Student: The target is a Fic family protein from Gammaproteobacteria, possibly just one domain of it. How does the starting antibody Fv sit on it?

Target: MLKAKFWRRIDQTQLTKKQAKVLNRMLDGDFEQGINSSQYQKVAEVSRPTATRHLAHLVELGCLKSTGAGGRSTRYILNYI

Starting design: VH: QVQLKESGPGLVAPSQSLSITCTVSGFSLTSYEVHWVRQPPGKGLEWLGIIYQDGEKSYDSALMSRLSISKDNSKSQVFLKMNSLQSTDTAMYYCASKYYLLSYYTVYWGQGTLVTVSA VL: DVLMTQTPLSLPVSLGDQASISCRSSQIPPYEDDIDFFEWYLQKPGQSPKLLIYKVSNRASGVPDRFSGSGSGTDFTLKISGVEAEDLGVYYCFQQFSDSGTFGGGTQLEIK

Tutor: All structures and binding outcomes here are computed, with no measured affinities behind them. Numbering is sequential along each chain; H: and L: mark the binder's heavy and light chains, and target residues have no prefix.

The Fv covers a helix running from R48 to E60 and nearby loops. In CDR-H2, H:Y52 lies against R48, P49 and T52, while H:D54 hydrogen-bonds to S37. CDR-H3 reaches R53 and E60. CDR-L1 spreads from E45 to R53, and CDR-L3 meets R48 and P49. This design is the initial parent, the best so far, from which a candidate is made and against which it is judged.

Student: What does L:Y31D do? That tyrosine rests on E45, V46 and S47.

Tutor: Predicted binding is far weaker, and the complex has no reliable pose. Aspartate probably gives up the ring's broad contact while bringing negative charge near E45.

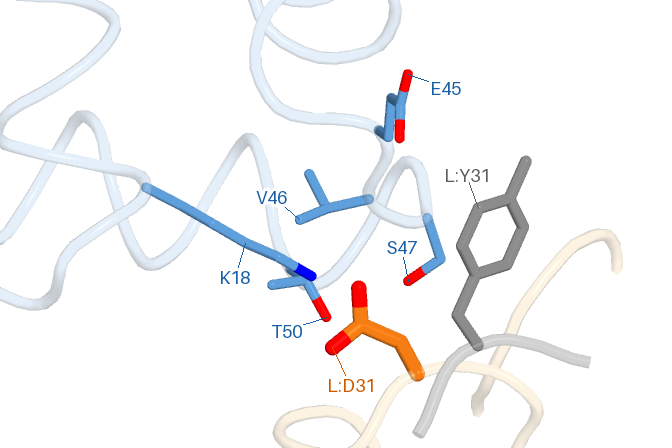
L:Y31D beside K18, E45, V46, S47 and T50, with the old side chain gray, the new one orange and target residues blue. In every panel, a dashed line is a polar contact in that particular model; the description keeps to bonds found in a majority of the models.

Student: How about L:D33H, L:D34Q and L:Q96V together? L:D33 forms a salt bridge with K18 and touches T50, L:D34 hydrogen-bonds to S47 and T50, and L:Q96 meets P49.

Tutor: This candidate underperforms badly in silico, and its placement is uncertain. Losing the carboxylates that face a lysine and hydroxyl groups may be costly, but the mutations cannot be judged separately.

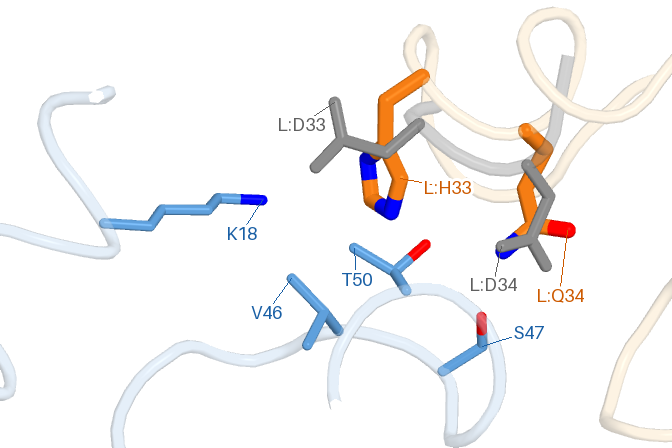
L:D33H and L:D34Q laid onto the parent's pose, near K18, V46, S47 and T50.

Student: And H:D54N, H:Y100F and L:D99N? H:D54 contacts S37 and T74, H:Y100 leans on R53, and L:D99 on R48.

Tutor: The set is predicted to boost binding and becomes the parent. The pose shifts: H:N54 makes a backbone-to-backbone hydrogen bond with G71, H:F100 stays on R53, and L:N99 hydrogen-bonds to R48. H:E33 gains a salt bridge with R53 and H:E56 a hydrogen bond to S37, though H:L101 leaves E60. The new polar pairings may explain the gain, which cannot be assigned to any one mutation.

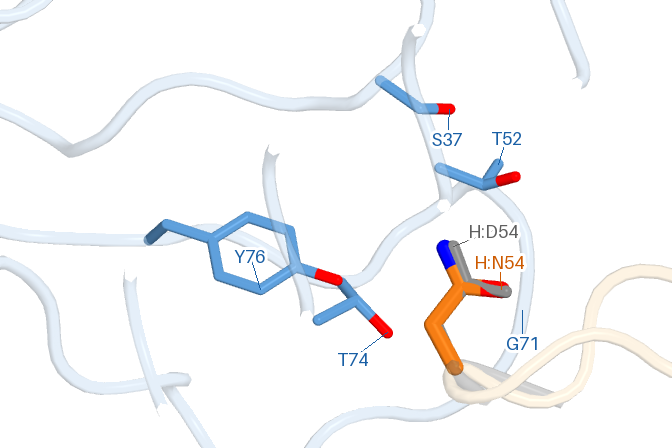
H:D54N near S37, T52, G71, T74 and Y76, with the old binder laid onto the new pose.

Student: What about H:S31G in CDR-H1, where the serine only grazes E60?

Tutor: It is a better predicted binder and is carried forward. Glycine has no steady target contact, but H:Q53 gains a hydrogen bond to T52 and H:E56 settles against R48, while CDR-H3 loses contact with H57 and Q14. The benefit seems indirect, perhaps from letting neighboring loops adjust.

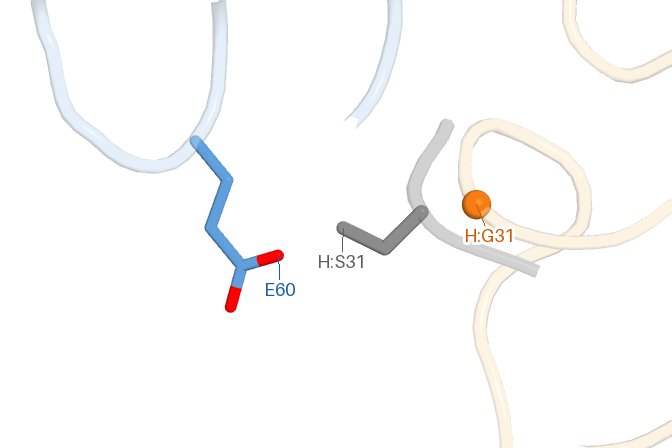
H:S31G with target residue E60.

Student: Consider H:K57E, L:D33M and L:Q96M. H:K57 bonds to R48 through its backbone, L:D33 now hydrogen-bonds to S47 and T50, and L:Q96 touches P49.

Tutor: They are predicted to diminish binding, so the parent stays. H:E57 keeps the backbone bond, but L:M33 merely lies against K18, T50 and H54, and L:M96 hardly reaches P49. L:S98 also loses its bond to the R48 backbone. Methionine cannot replace aspartate's hydrogen bonds, which is plausibly part of the cost.

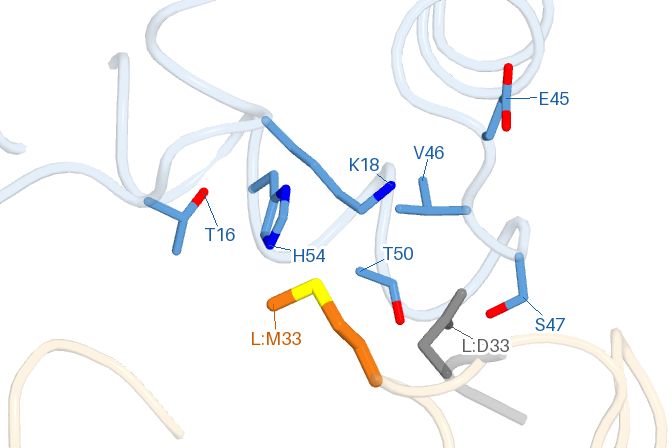
L:D33M among residues including K18, S47, T50 and H54.

Student: What happens with H:Y52T? The tyrosine lies against R48, P49 and T52.

Tutor: The mutation is predicted to be strongly deleterious, leaving no dependable pose. Threonine is probably too short to replace a ring spread across the start of the helix.

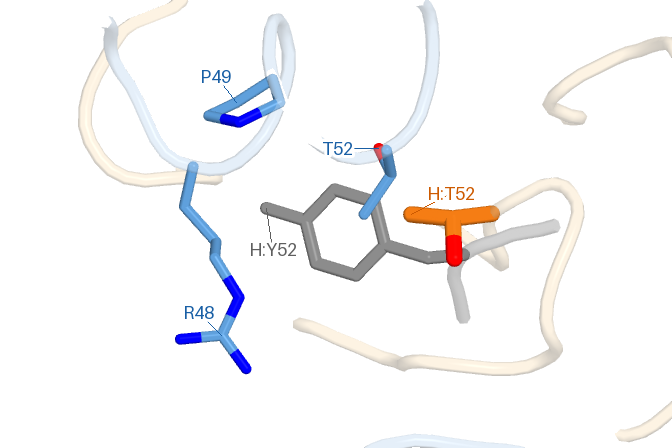
H:Y52T beside R48, P49 and T52.

Student: Take H:Q53E, H:F100H and L:F37Y. H:Q53 contacts T52 and A56, H:F100 touches R53, and L:F37 covers P49, T50 and R53.

Tutor: This is a much poorer predicted binder. H:E53 still bonds to T52, H:H100 still meets R53, and L:Y37 adds hydrogen bonds to T50 and R53. However, the H:E33 salt bridge and the H:K57 backbone bond disappear. Extra polar groups around R53 may disrupt better pairings.

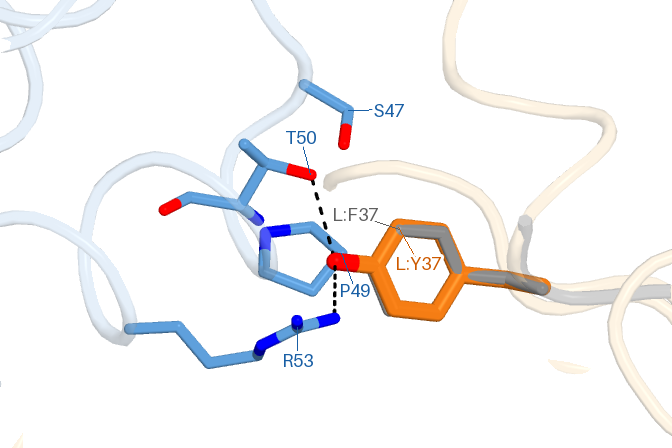
L:F37Y with S47, P49, T50 and R53.

Student: How do H:Y52F, H:N54P and H:K98M fare? H:Y52 covers R48, P49 and T52, H:N54 contacts G71 and T74, and H:K98 brushes R53.

Tutor: Predicted binding drops sharply, and no trustworthy pose emerges. Proline lacks an amide hydrogen and restricts the backbone, so it could upset the pairing with G71. Whether phenylalanine alone would serve at H:52 remains open.

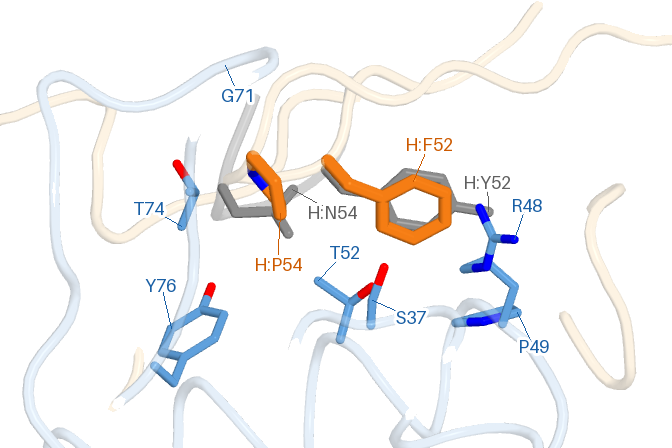
H:N54P and H:Y52F near residues including R48, P49, T52, G71 and T74.

Student: What of H:N54Q, L:Y31I and L:F37L? H:N54 pairs with G71, L:Y31 covers E45 to S47, and L:F37 covers P49, T50 and R53.

Tutor: The candidate underperforms by a wide margin in silico. In a shifted pose, H:Q54 keeps the G71 bond and reaches T52 and Y76, but neither L:I31 nor L:L37 holds a steady contact. H:Y52 also slips off R48 and T52. Branched aliphatic groups may be poor substitutes for these flat rings.

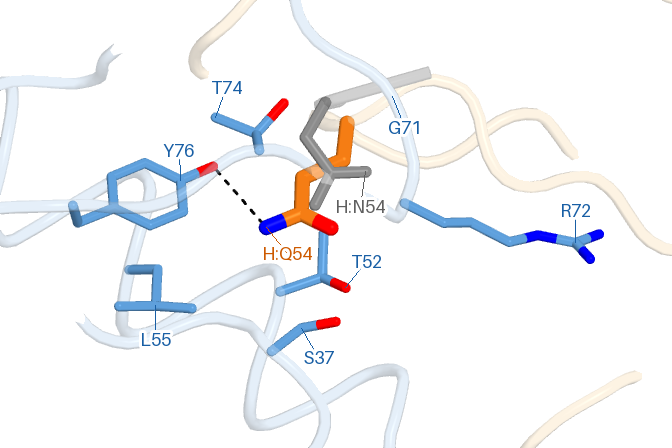
H:N54Q among residues including T52, G71, T74 and Y76.

Student: And L:F37M alone, replacing the ring on P49, T50 and R53?

Tutor: It is predicted to diminish binding greatly. Methionine finds no lasting contact, the pose moves, and H:Y52 again leaves R48 and T52, although H:E56 gains a salt bridge with R72. Hydrophobicity alone seems insufficient: the ring's shape probably helps seat the whole Fv.

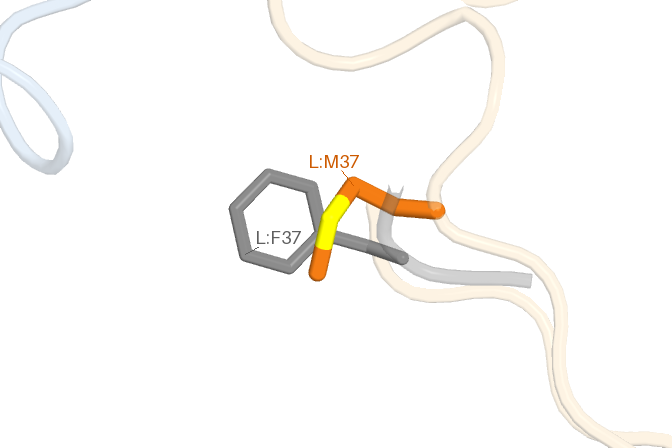
L:F37M, with the old binder laid onto the new pose and no target residue close enough to draw.

Student: What does H:Q53V do? The glutamine hydrogen-bonds to T52 and lies against A56.

Tutor: Predicted binding is stronger, and this becomes the parent. Valine only skims A56, but H:E33 gains further contact with R53, H:F100 reaches A56 and H:L101 returns to H57. The T52 bond appears dispensable, and a shorter side chain may let neighbors approach the helix.

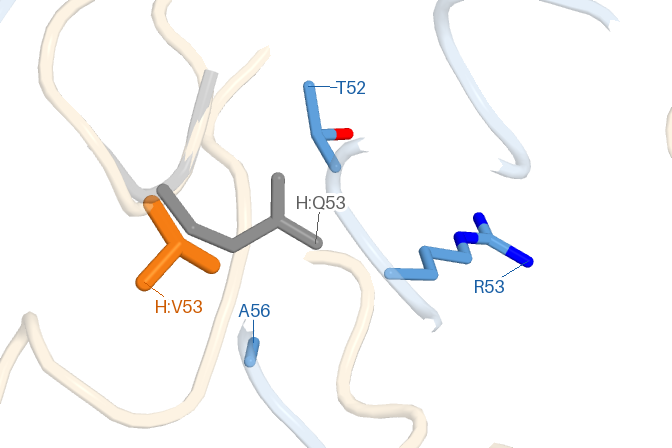
H:Q53V with T52, R53 and A56.

Student: How about H:E33M, L:Y31R and L:S98G? H:E33 has the salt bridge with R53, L:Y31 rests on E45 to S47, and L:S98 bonds to the R48 backbone.

Tutor: Together they are predicted to be highly deleterious, and the complex cannot be placed with confidence. A charge pair, an aromatic ring and a hydroxyl all go at once, so any of them could be responsible.

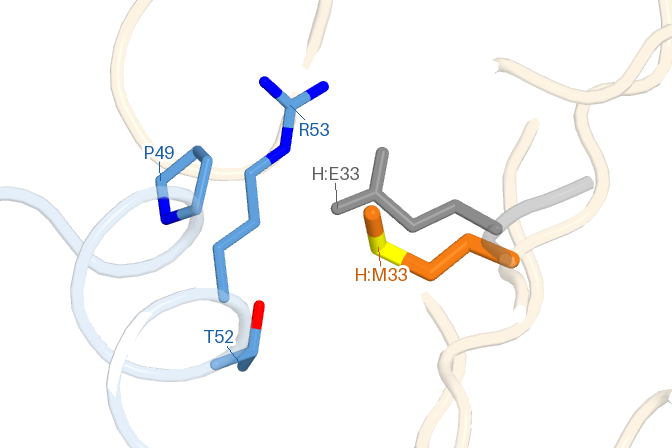
H:E33M laid onto the parent's pose, near P49, T52 and R53.

Student: What about L:F37Y by itself, at the phenylalanine covering P49, T50 and R53?

Tutor: It is a poorer predicted binder. Tyrosine keeps those contacts and adds hydrogen bonds to T50, yet H:F100 loses A56 and H:L101 loses H57. Accommodating the hydroxyl may nudge CDR-H3 off the helix, so added hydrogen bonds need not be a net gain.

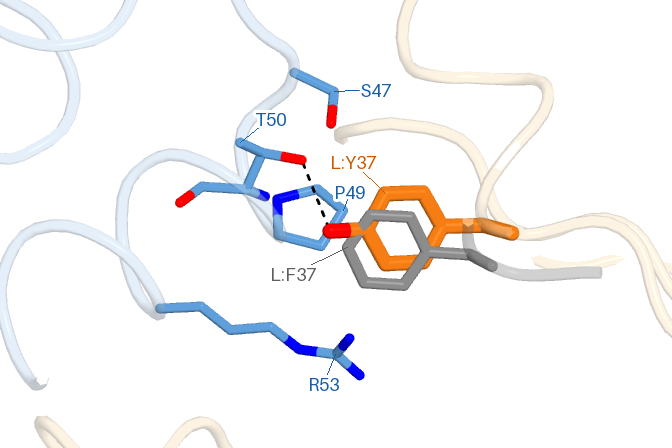
L:F37Y beside S47, P49, T50 and R53.

Student: And H:Y52G, at the tyrosine on R48, P49 and T52?

Tutor: Predicted binding is much weaker, with no credible pose. As with threonine, the likely cause is the missing ring, and glycine may also loosen the loop.

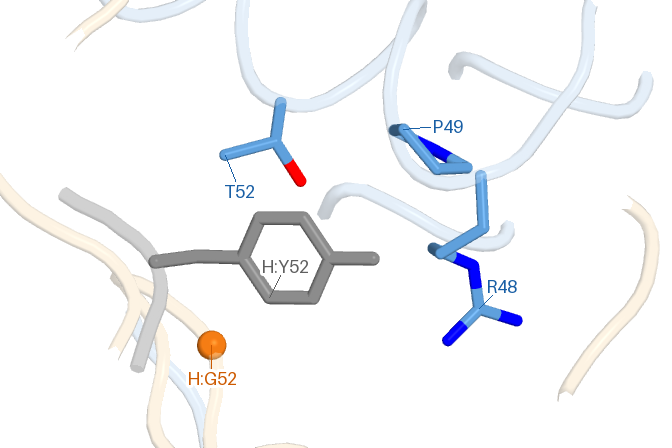
H:Y52G with R48, P49 and T52.

Student: How does H:F100L fare? The phenylalanine touches R53 and A56.

Tutor: It underperforms the parent in silico. Leucine keeps R53 but misses A56, and contacts of H:E33 with R53, H:E56 with R72 and H:L101 with H57 are reduced or lost. A broad ring probably spans this part of the helix better.

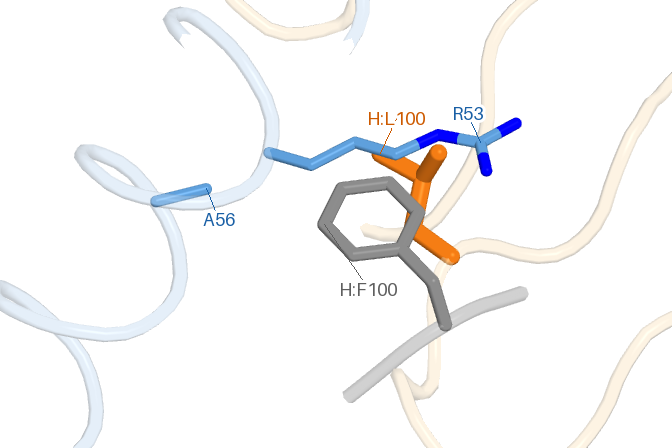
H:F100L beside R53 and A56.

Student: Consider H:E56S, H:Y105D and L:D33V. H:E56 bonds to S37 and forms a salt bridge with R48, H:Y105 grazes R53, and L:D33 hydrogen-bonds to S47 and T50.

Tutor: The combination is predicted to diminish binding severely. H:S56 just brushes T52, H:D105 has no steady contact, and L:V33 retains only V46. CDR-H3 gains contacts with H54, H57 and E60, but these apparently cannot make up for the lost polar anchors.

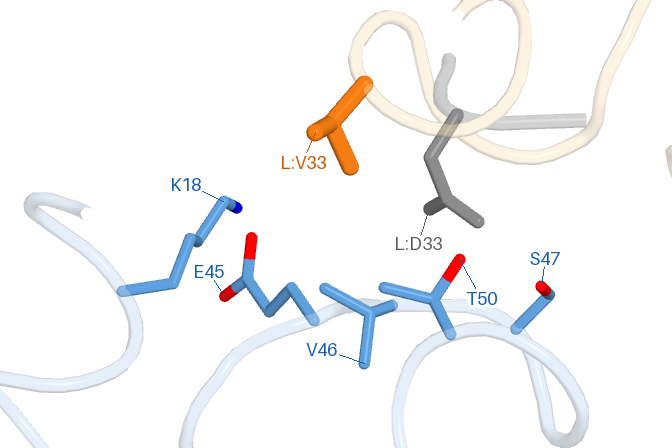
L:D33V near K18, E45, V46, S47 and T50.

Student: What of H:S58D, L:F37Y and L:S98K? H:S58 scarcely reaches R48, L:F37 covers P49, T50 and R53, and L:S98 bonds to the R48 backbone.

Tutor: This is a far poorer predicted binder. H:D58 forms a salt bridge with R48 and L:Y37 bonds to T50, but L:K98 makes no steady contact. H:K57 loses its bond to R48, and L:D33 turns toward K18, losing the S47 backbone. Tyrosine was already unfavorable alone, and a lysine near R48 may add repulsion.

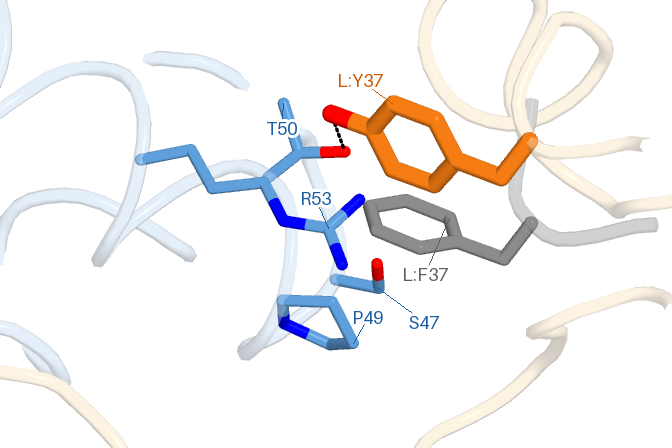
L:F37Y with S47, P49, T50 and R53.

Student: And H:G55N, where the glycine lightly touches G71?

Tutor: It is predicted to be neutral, so the parent stays. Asparagine rests against G70, a peripheral contact that seems to add little.

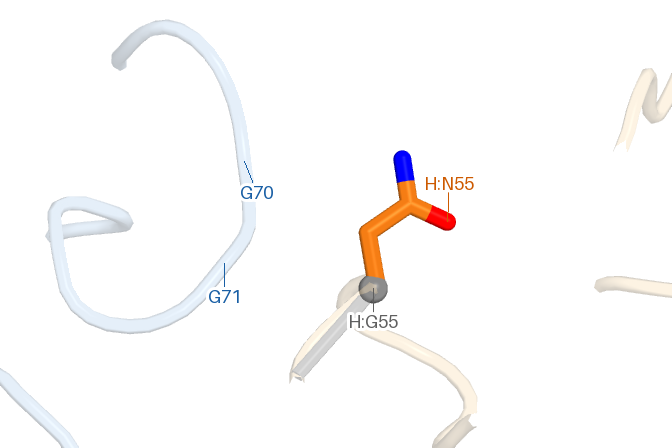
H:G55N beside G70 and G71.

Student: Which design comes out best overall?

Tutor: The one carrying H:S31G, H:Q53V, H:D54N, H:Y100F and L:D99N. Its predicted binding is far stronger than the starting design's, and its interface is modelled with confidence.

Final design: VH: QVQLKESGPGLVAPSQSLSITCTVSGFSLTGYEVHWVRQPPGKGLEWLGIIYVNGEKSYDSALMSRLSISKDNSKSQVFLKMNSLQSTDTAMYYCASKYFLLSYYTVYWGQGTLVTVSA VL: DVLMTQTPLSLPVSLGDQASISCRSSQIPPYEDDIDFFEWYLQKPGQSPKLLIYKVSNRASGVPDRFSGSGSGTDFTLKISGVEAEDLGVYYCFQQFSNSGTFGGGTQLEIK

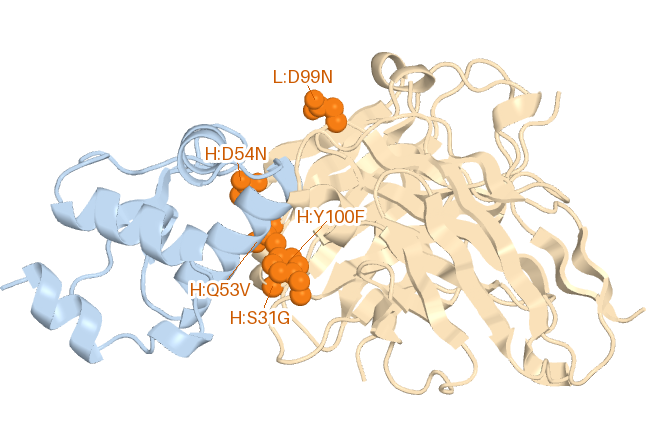
The whole final complex, with the target pale blue, the binder pale orange and side chains that differ from the start as orange spheres.

Student: So what does this target want from a binder?

Tutor: The predictions favor aromatic rings along the helix and the loop before it: tyrosine at L:31 over E45 to S47, tyrosine at H:52 over R48, P49 and T52, phenylalanine at L:37 over P49, T50 and R53, and phenylalanine at H:100 over R53 and A56. Single mutations support each of these.

Around the rings, they favor carboxylates: H:E33 for R53, H:E56 for R48 and S37, and L:D33 for S47 and T50. Backbone bonds from H:N54 to G71 and H:K57 to R48, and the bond from L:S98 to the R48 backbone, complete the network. Evidence for these polar positions is less direct, because they were only changed in combinations.

Smaller residues are favored at H:31 and H:53, namely glycine and valine, while H:55 tolerates asparagine. Avoid shrinking the rings or making them aliphatic, placing aspartate at L:31, adding a hydroxyl at L:37, or gaining a new polar contact at the expense of the existing network.